# Editing an antibody Fv against a SpoVG family protein

The target is a SpoVG family protein from Acidobacteriota.

Target sequence: MQTTTQGDTLIVKISPNDAGNPPGKLADAELHFAEGPLSGLKMIGFAIWERRGGGGRNVTFPARQYSVNGERRSFALLRPIVDTNAQERVRDLILQAYAVHEAAL

Starting Fv, numbered sequentially along each chain: VH: QVQLVQSGAEVKKPGSSVKVSCKASGYIFTNHAIHWVRQAPGQGLEWMGEISLAFGSKDYNQRFKGRVTITADESTSTAYMELSSLRSEDTAVYYCARGGFSPVSPFDIWGQGTLVTVSS VL: DIVMTQTPLSLSVTPGQPASISCRSSQSLLYRKGINALHWYLQKPGQSPQLLIYEASKRFSGVPDRFSGSGSGTDFTLKISRVEAEDVGVYYCMQTFGAPITFGQGTKLEIK

Predicted starting complex, target first:
């Protein structure tokens, strides 16, 4: 959350894509860790995308590339251990931070 | 080498279903979308729908809603399009095509096409 | 649905002469930051469509510079400065501004 909320251990930093390239990318996002063993670190590589026809917004997570039998693959670096809703909570947090950023313009 | 390779031609009876496969290679499958487009003999191009693996979402042309199902298997980098309740008017070449990250991007790579013939 | 209208539907051109194809949309395709969600394809006989021009005016990799696109909003033009024998086929405009994605009817280009 890139907002005025106090006591947060996780801060969302929004970097708008003012140039408009690539088309449909609204912003880049980072997660900044304020407390705990990750304190002073950030996770980069999130992006916020507009959907076709104004159907909402999506977030792409940072991902690692790898090869299996010559086939290129990737998987998100921030993955659920058990709770499949865990990624959705992070997505919602990032989208909320973007909405706050957008309203302040 | 980026390519999309589709399954072979099929002959079907009216009322049946067909499932066409589209194997992707040479790029990261989950970072793109796969679109399905058909072309009846001597006719133009008609978009059927898409699966956006980057976003985990699907979208269908409402003209086909209820008859078309688009799926993907990430482990094999393969997309599928299934069209049910086939009619003779569904005789066409069916293409898969890759879309970019941007929702307004073009289709830059196309499969070779799969002829589906529905004969009564 | 966004209706895409191409004119002419058929062209017969002497080799070395220019050709021009028009595409008109039923609503503006102008997306954020001045980008038009309009793309041009060539389908050569017996082949899949291939991308020529994207975002109205950008030439795709490997496409000869005799192909150019222009226009904005609802009116778009594909131009071929000197038609060659390999340019024969059907040309389509496609919009990706809205769902469903739609194509023009196609313009068949033949050599005289």

All structures and binding outcomes here are computed predictions, not measurements.

## Step 1: light-chain A99D

Light-chain A99, in CDR-L3, only grazes target R52. Does the antibody attach better with aspartate here?

Yes, it is predicted to attach better. D99 forms a salt bridge with R52, and the charge pairing probably outweighs the loss of backbone hydrogen bonds to that arginine from heavy-chain P103 and light-chain T96. A99D is carried forward.

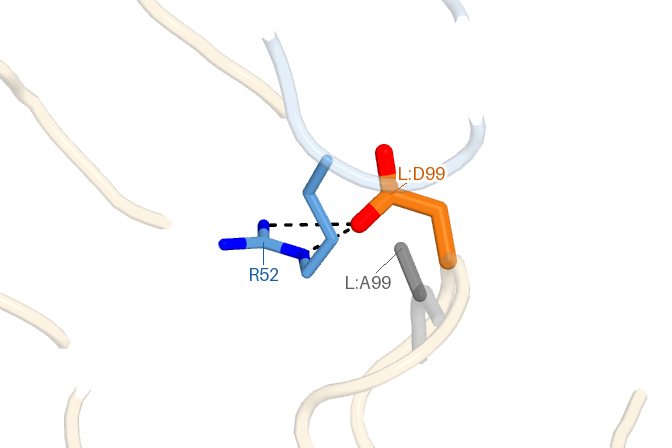
Light-chain A99D beside target R52, with the old side chain in gray, the new one in orange and the target in blue. Here and below, any dashes link polar atoms that lie close in one sampled model; the text follows the consensus of the predictions, so the two can differ.

## Step 2: light-chain T96L

Light-chain T96, also in CDR-L3, now just brushes target R52. Can leucine be regarded as beneficial?

No, the prediction is that it is detrimental. L96 packs against R52, but light-chain Y31 loses its packing against target P23, so the larger side chain may unsettle its neighbors. Threonine stays.

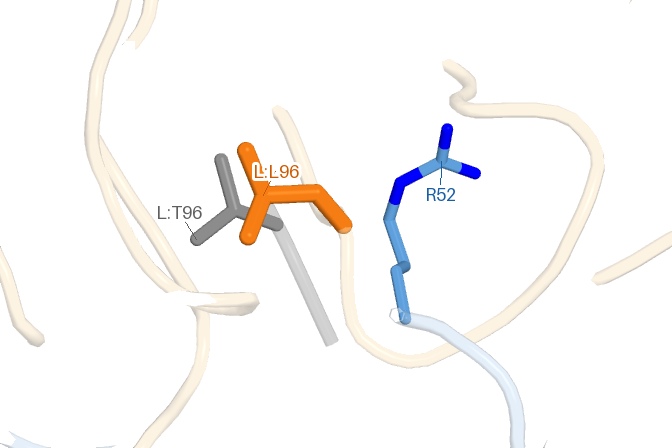
Light-chain T96L beside target R52.

## Step 3: heavy-chain S102E

Heavy-chain S102, in CDR-H3, hydrogen-bonds to the backbone of target P23. Is it true that glutamate would impair recognition?

Not true; predicted recognition stays steady. E102 gives up that bond and rests against target W49, while several nearby contacts shift. Gains and losses seem to cancel, and serine is kept.

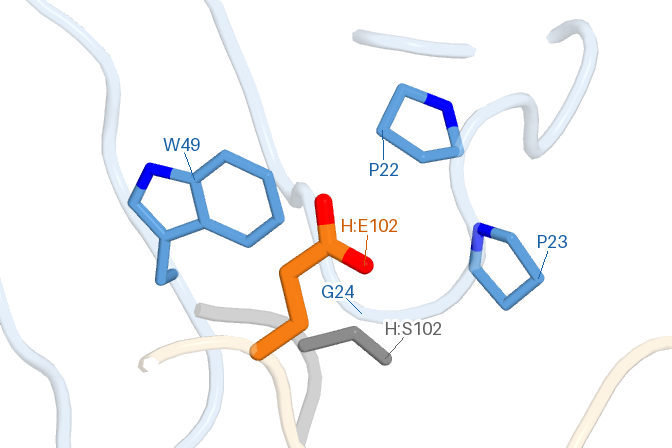
Heavy-chain S102E with target P22, P23, G24 and W49.

## Step 4: light-chain I101Q

Light-chain I101, in CDR-L3, lies against target R52. Does glutamine make the antibody attach better?

No, it is expected to attach less well. Q101 still meets R52, but the salt bridge from light-chain D99 disappears. A nonpolar neighbor may help position the arginine for that pairing, and the edit is dropped.

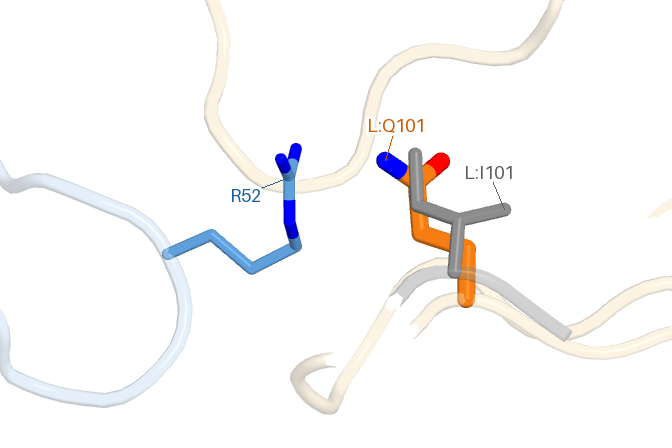
Light-chain I101Q beside target R52.

## Step 5: light-chain Y31M

Light-chain Y31, in CDR-L1, covers target P23 and G24 and hydrogen-bonds to target E50. Does methionine benefit engagement?

No, it is modelled as detrimental. With neither ring nor hydroxyl, M31 only skims G24 and E50, and light-chain R32 loses its salt bridge to that glutamate. Tyrosine, which appears to supply both shape and a polar anchor, stays.

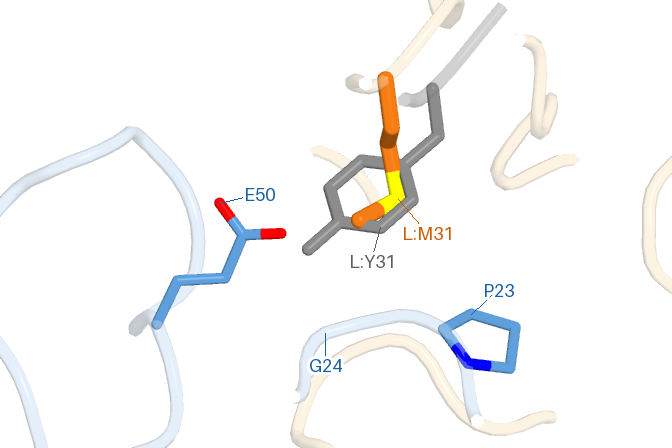
Light-chain Y31M with target P23, G24 and E50.

## Step 6: light-chain I101R

This edit replaces light-chain I101, still resting against target R52, with arginine. Would that impair recognition?

Yes, predicted recognition is far worse. R101 puts a positive charge beside R52, which loses its salt bridge with heavy-chain E50. Repulsion is the likely cause, and regained backbone hydrogen bonds to R52 do not make up for it. Isoleucine remains.

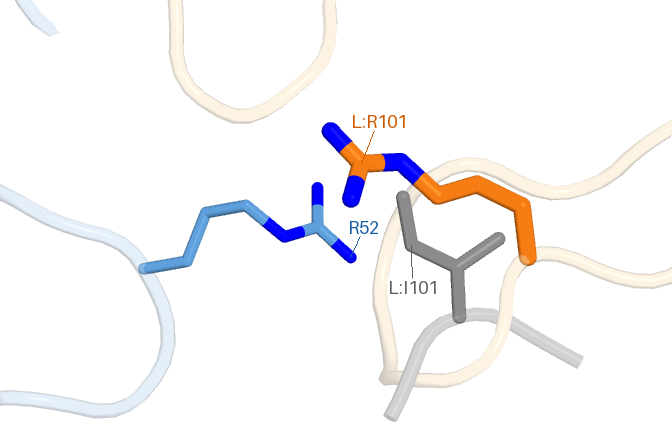
Light-chain I101R beside target R52.

## Step 7: light-chain G98Q

Light-chain G98, in CDR-L3, makes glancing contact with target R52 and G53. Is attachment better with glutamine?

No, it is computed to be about as before. Q98 touches the same residues just as lightly, so its side chain seems to find nothing to hold. The edit is set aside.

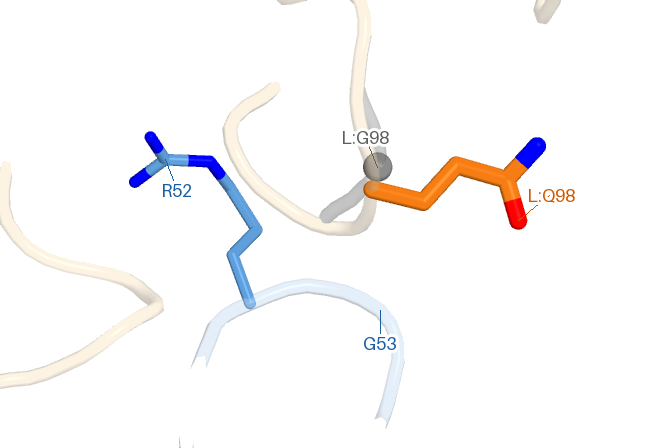
Light-chain G98Q with target R52 and G53.

## Step 8: heavy-chain V104A

Heavy-chain V104, in CDR-H3, sits against target P23. Is trimming it to alanine beneficial?

No, it is predicted to be detrimental. A104 hardly reaches P23, heavy-chain P103 comes off target G24, and light-chain D99 loses its salt bridge. Valine's bulk may brace this whole patch, and it is retained.

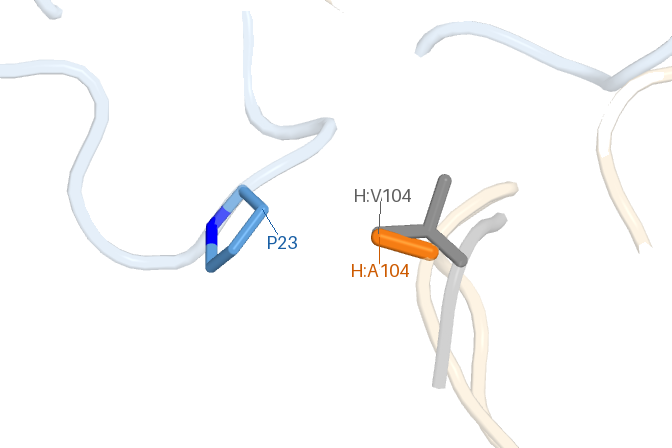
Heavy-chain V104A beside target P23.

## Step 9: heavy-chain Y27L

Heavy-chain Y27, in CDR-H1, has only faint contact with target R72. Is it true that leucine would impair recognition?

No, modelled recognition holds steady. L27 is equally peripheral, which suggests the ring contributes little to the interface. The best design so far keeps tyrosine.

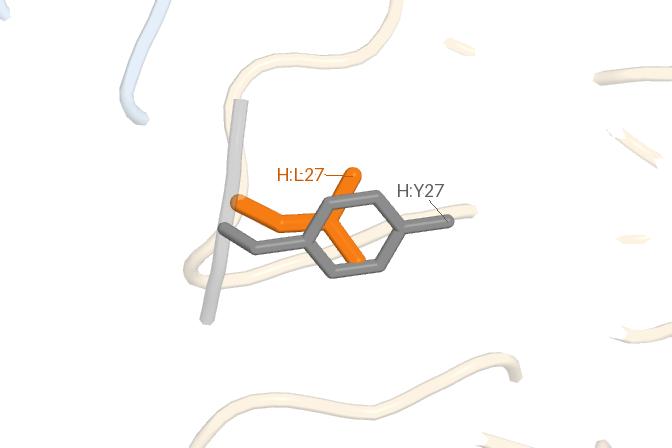
Heavy-chain Y27L, with no target residue close enough to be drawn.

## Step 10: heavy-chain F101L

Heavy-chain F101, in CDR-H3, presses against target W49 and T60, both in strands. Does the antibody attach better with leucine?

Yes, predicted attachment improves. L101 keeps a hydrophobic contact with W49 but lets go of T60, and heavy-chain K23 loses its salt bridge with target E71. These contacts do not explain the gain. F101L joins the best design so far.

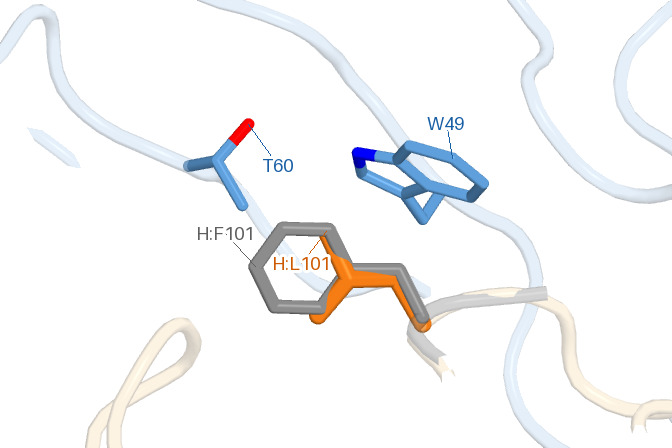
Heavy-chain F101L with target W49 and T60.

## Step 11: heavy-chain A33I

Heavy-chain A33, in CDR-H1, has no lasting contact with the target. Can isoleucine here count as beneficial?

Yes, it is predicted to benefit engagement. I33 makes no stable target contact either, and elsewhere contacts are only lost, including a hydrogen bond from light-chain K33 to the backbone of target D18. Extra bulk might support the antibody's own loops, but the contacts offer no explanation. A33I is carried forward.

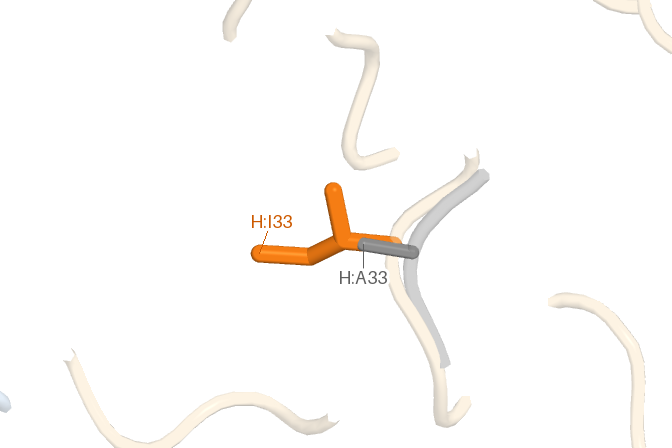
Heavy-chain A33I, with no target residue near enough to be drawn.

## Step 12: heavy-chain L101T

Heavy-chain L101 leans on target W49. Would threonine in its place impair recognition?

It would, and the predicted loss is large. T101 still meets W49, but heavy-chain I28 comes away from target R72 and R73, and heavy-chain K23 ends up near the like charge of R73. A small polar side chain probably suits the tryptophan poorly and may let the heavy chain shift. Leucine stays.

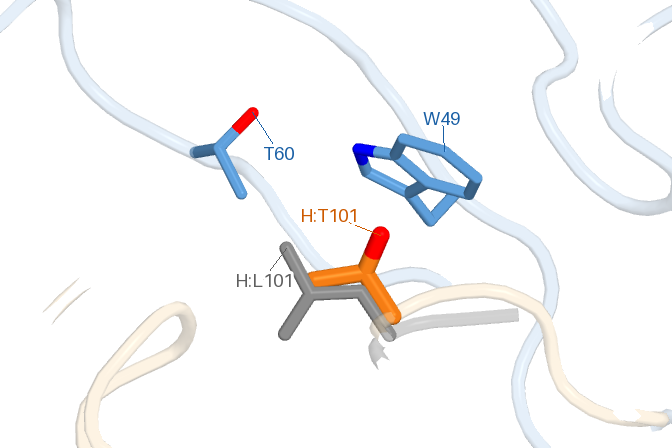
Heavy-chain L101T with target W49 and T60.

## Step 13: heavy-chain N31S

Heavy-chain N31, in CDR-H1, brushes target Q65 and S74. Does serine improve attachment?

No, the prediction is about as before. S31 has no consistent contact, while hydrogen bonds appear from heavy-chain T30 to target S74 and from the heavy-chain A54 backbone to target R91. The position seems marginal, and the edit is not kept.

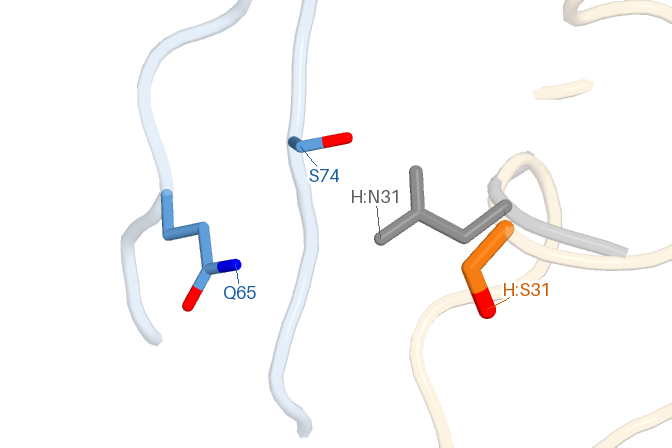
Heavy-chain N31S with target Q65 and S74.

## Step 14: heavy-chain P103Q

Heavy-chain P103, in CDR-H3, nestles against target G24 and R52. Is glutamine beneficial for engagement?

No, the computed effect is detrimental. Q103 stays against R52 and hydrogen-bonds to the backbone of target R51, but leaves G24. Partly burying a polar amide may cost more than the new bond returns. Proline remains.

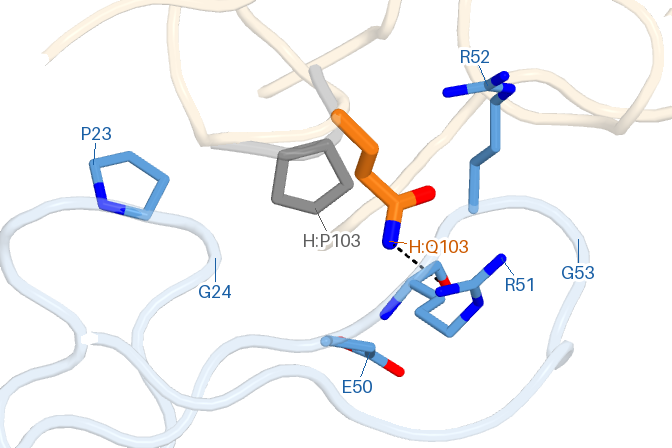
Heavy-chain P103Q with target P23, G24, E50, R51, R52 and G53.

## Step 15: heavy-chain P103I

The same heavy-chain proline, against target G24 and R52, now becomes isoleucine. Is it true that recognition would suffer?

Not true; it is expected to stay level. I103 packs against target E50 and R52, suggesting that nonpolar bulk matters more here than the proline ring. The best design so far is unchanged.

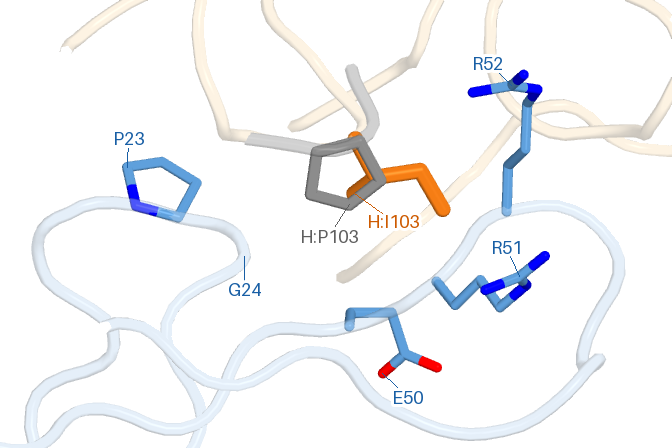
Heavy-chain P103I with target P23, G24, E50, R51 and R52.

## Step 16: heavy-chain L101F

Heavy-chain L101, against target W49, returns to phenylalanine, this time with heavy-chain I33 present. Does the antibody attach better?

No, it is predicted to attach about as before. F101 touches both target W49 and T60 again. Leucine stays, but its earlier advantage may be modest or depend on the surrounding residues.

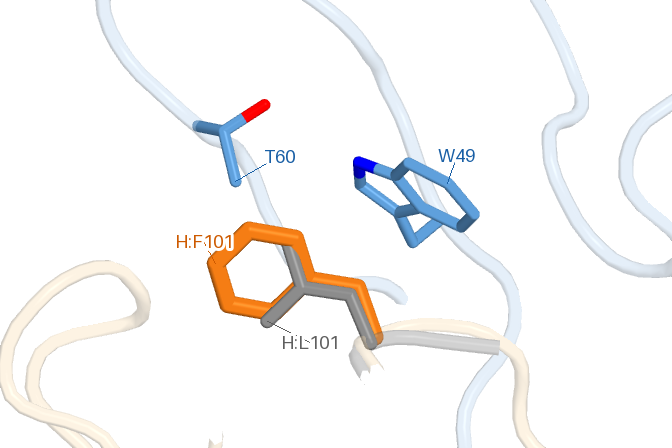
Heavy-chain L101F with target W49 and T60.

## Step 17: heavy-chain F55Q

Heavy-chain F55, in CDR-H2, lies across target W49, N58 and T60, and its backbone hydrogen-bonds to target R91. Can glutamine be regarded as beneficial?

No, it is predicted to be detrimental. Q55 keeps the other contacts but loses W49, and heavy-chain I28 slips off target R73. An amide is probably a poor substitute for an aromatic ring beside tryptophan. The edit is dropped.

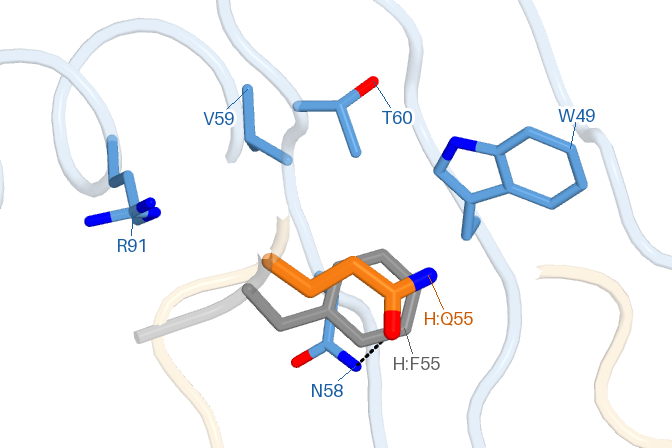
Heavy-chain F55Q with target W49, N58, V59, T60 and R91.

## The resulting design

The best design overall combines light-chain A99D with heavy-chain F101L and A33I. It is predicted to bind far better than the starting Fv, and its interface is modelled with confidence.

Final sequence: VH: QVQLVQSGAEVKKPGSSVKVSCKASGYIFTNHIIHWVRQAPGQGLEWMGEISLAFGSKDYNQRFKGRVTITADESTSTAYMELSSLRSEDTAVYYCARGGLSPVSPFDIWGQGTLVTVSS VL: DIVMTQTPLSLSVTPGQPASISCRSSQSLLYRKGINALHWYLQKPGQSPQLLIYEASKRFSGVPDRFSGSGSGTDFTLKISRVEAEDVGVYYCMQTFGDPITFGQGTKLEIK

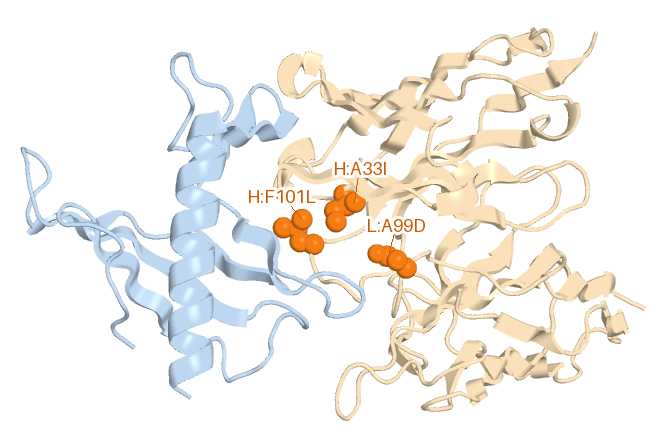
The whole final complex, with the target in pale blue, the antibody in pale orange and side chains that differ from the start as orange spheres.

## What this target wants from a binder

The predictions favor surrounding target R52 with acidic partners, heavy-chain E50 and light-chain D99, and nonpolar ones, light-chain I101 and proline or isoleucine at heavy-chain 103. They disfavor glutamine at either nonpolar position, leucine at light-chain 96 and, most strongly, arginine at light-chain 101.

At target W49, they favor sizable hydrophobic side chains: phenylalanine at heavy-chain 55 and leucine or phenylalanine at heavy-chain 101. The polar replacements tried at both positions weaken predicted binding.

Around target P23, G24 and E50, they favor keeping the ring and hydroxyl of light-chain Y31 and the bulk of heavy-chain V104. Heavy-chain I28 covers target Q65 and R72 to S74, though no edit tests it. Finally, the predictions prefer isoleucine to alanine at heavy-chain 33, even without a steady contact with the target.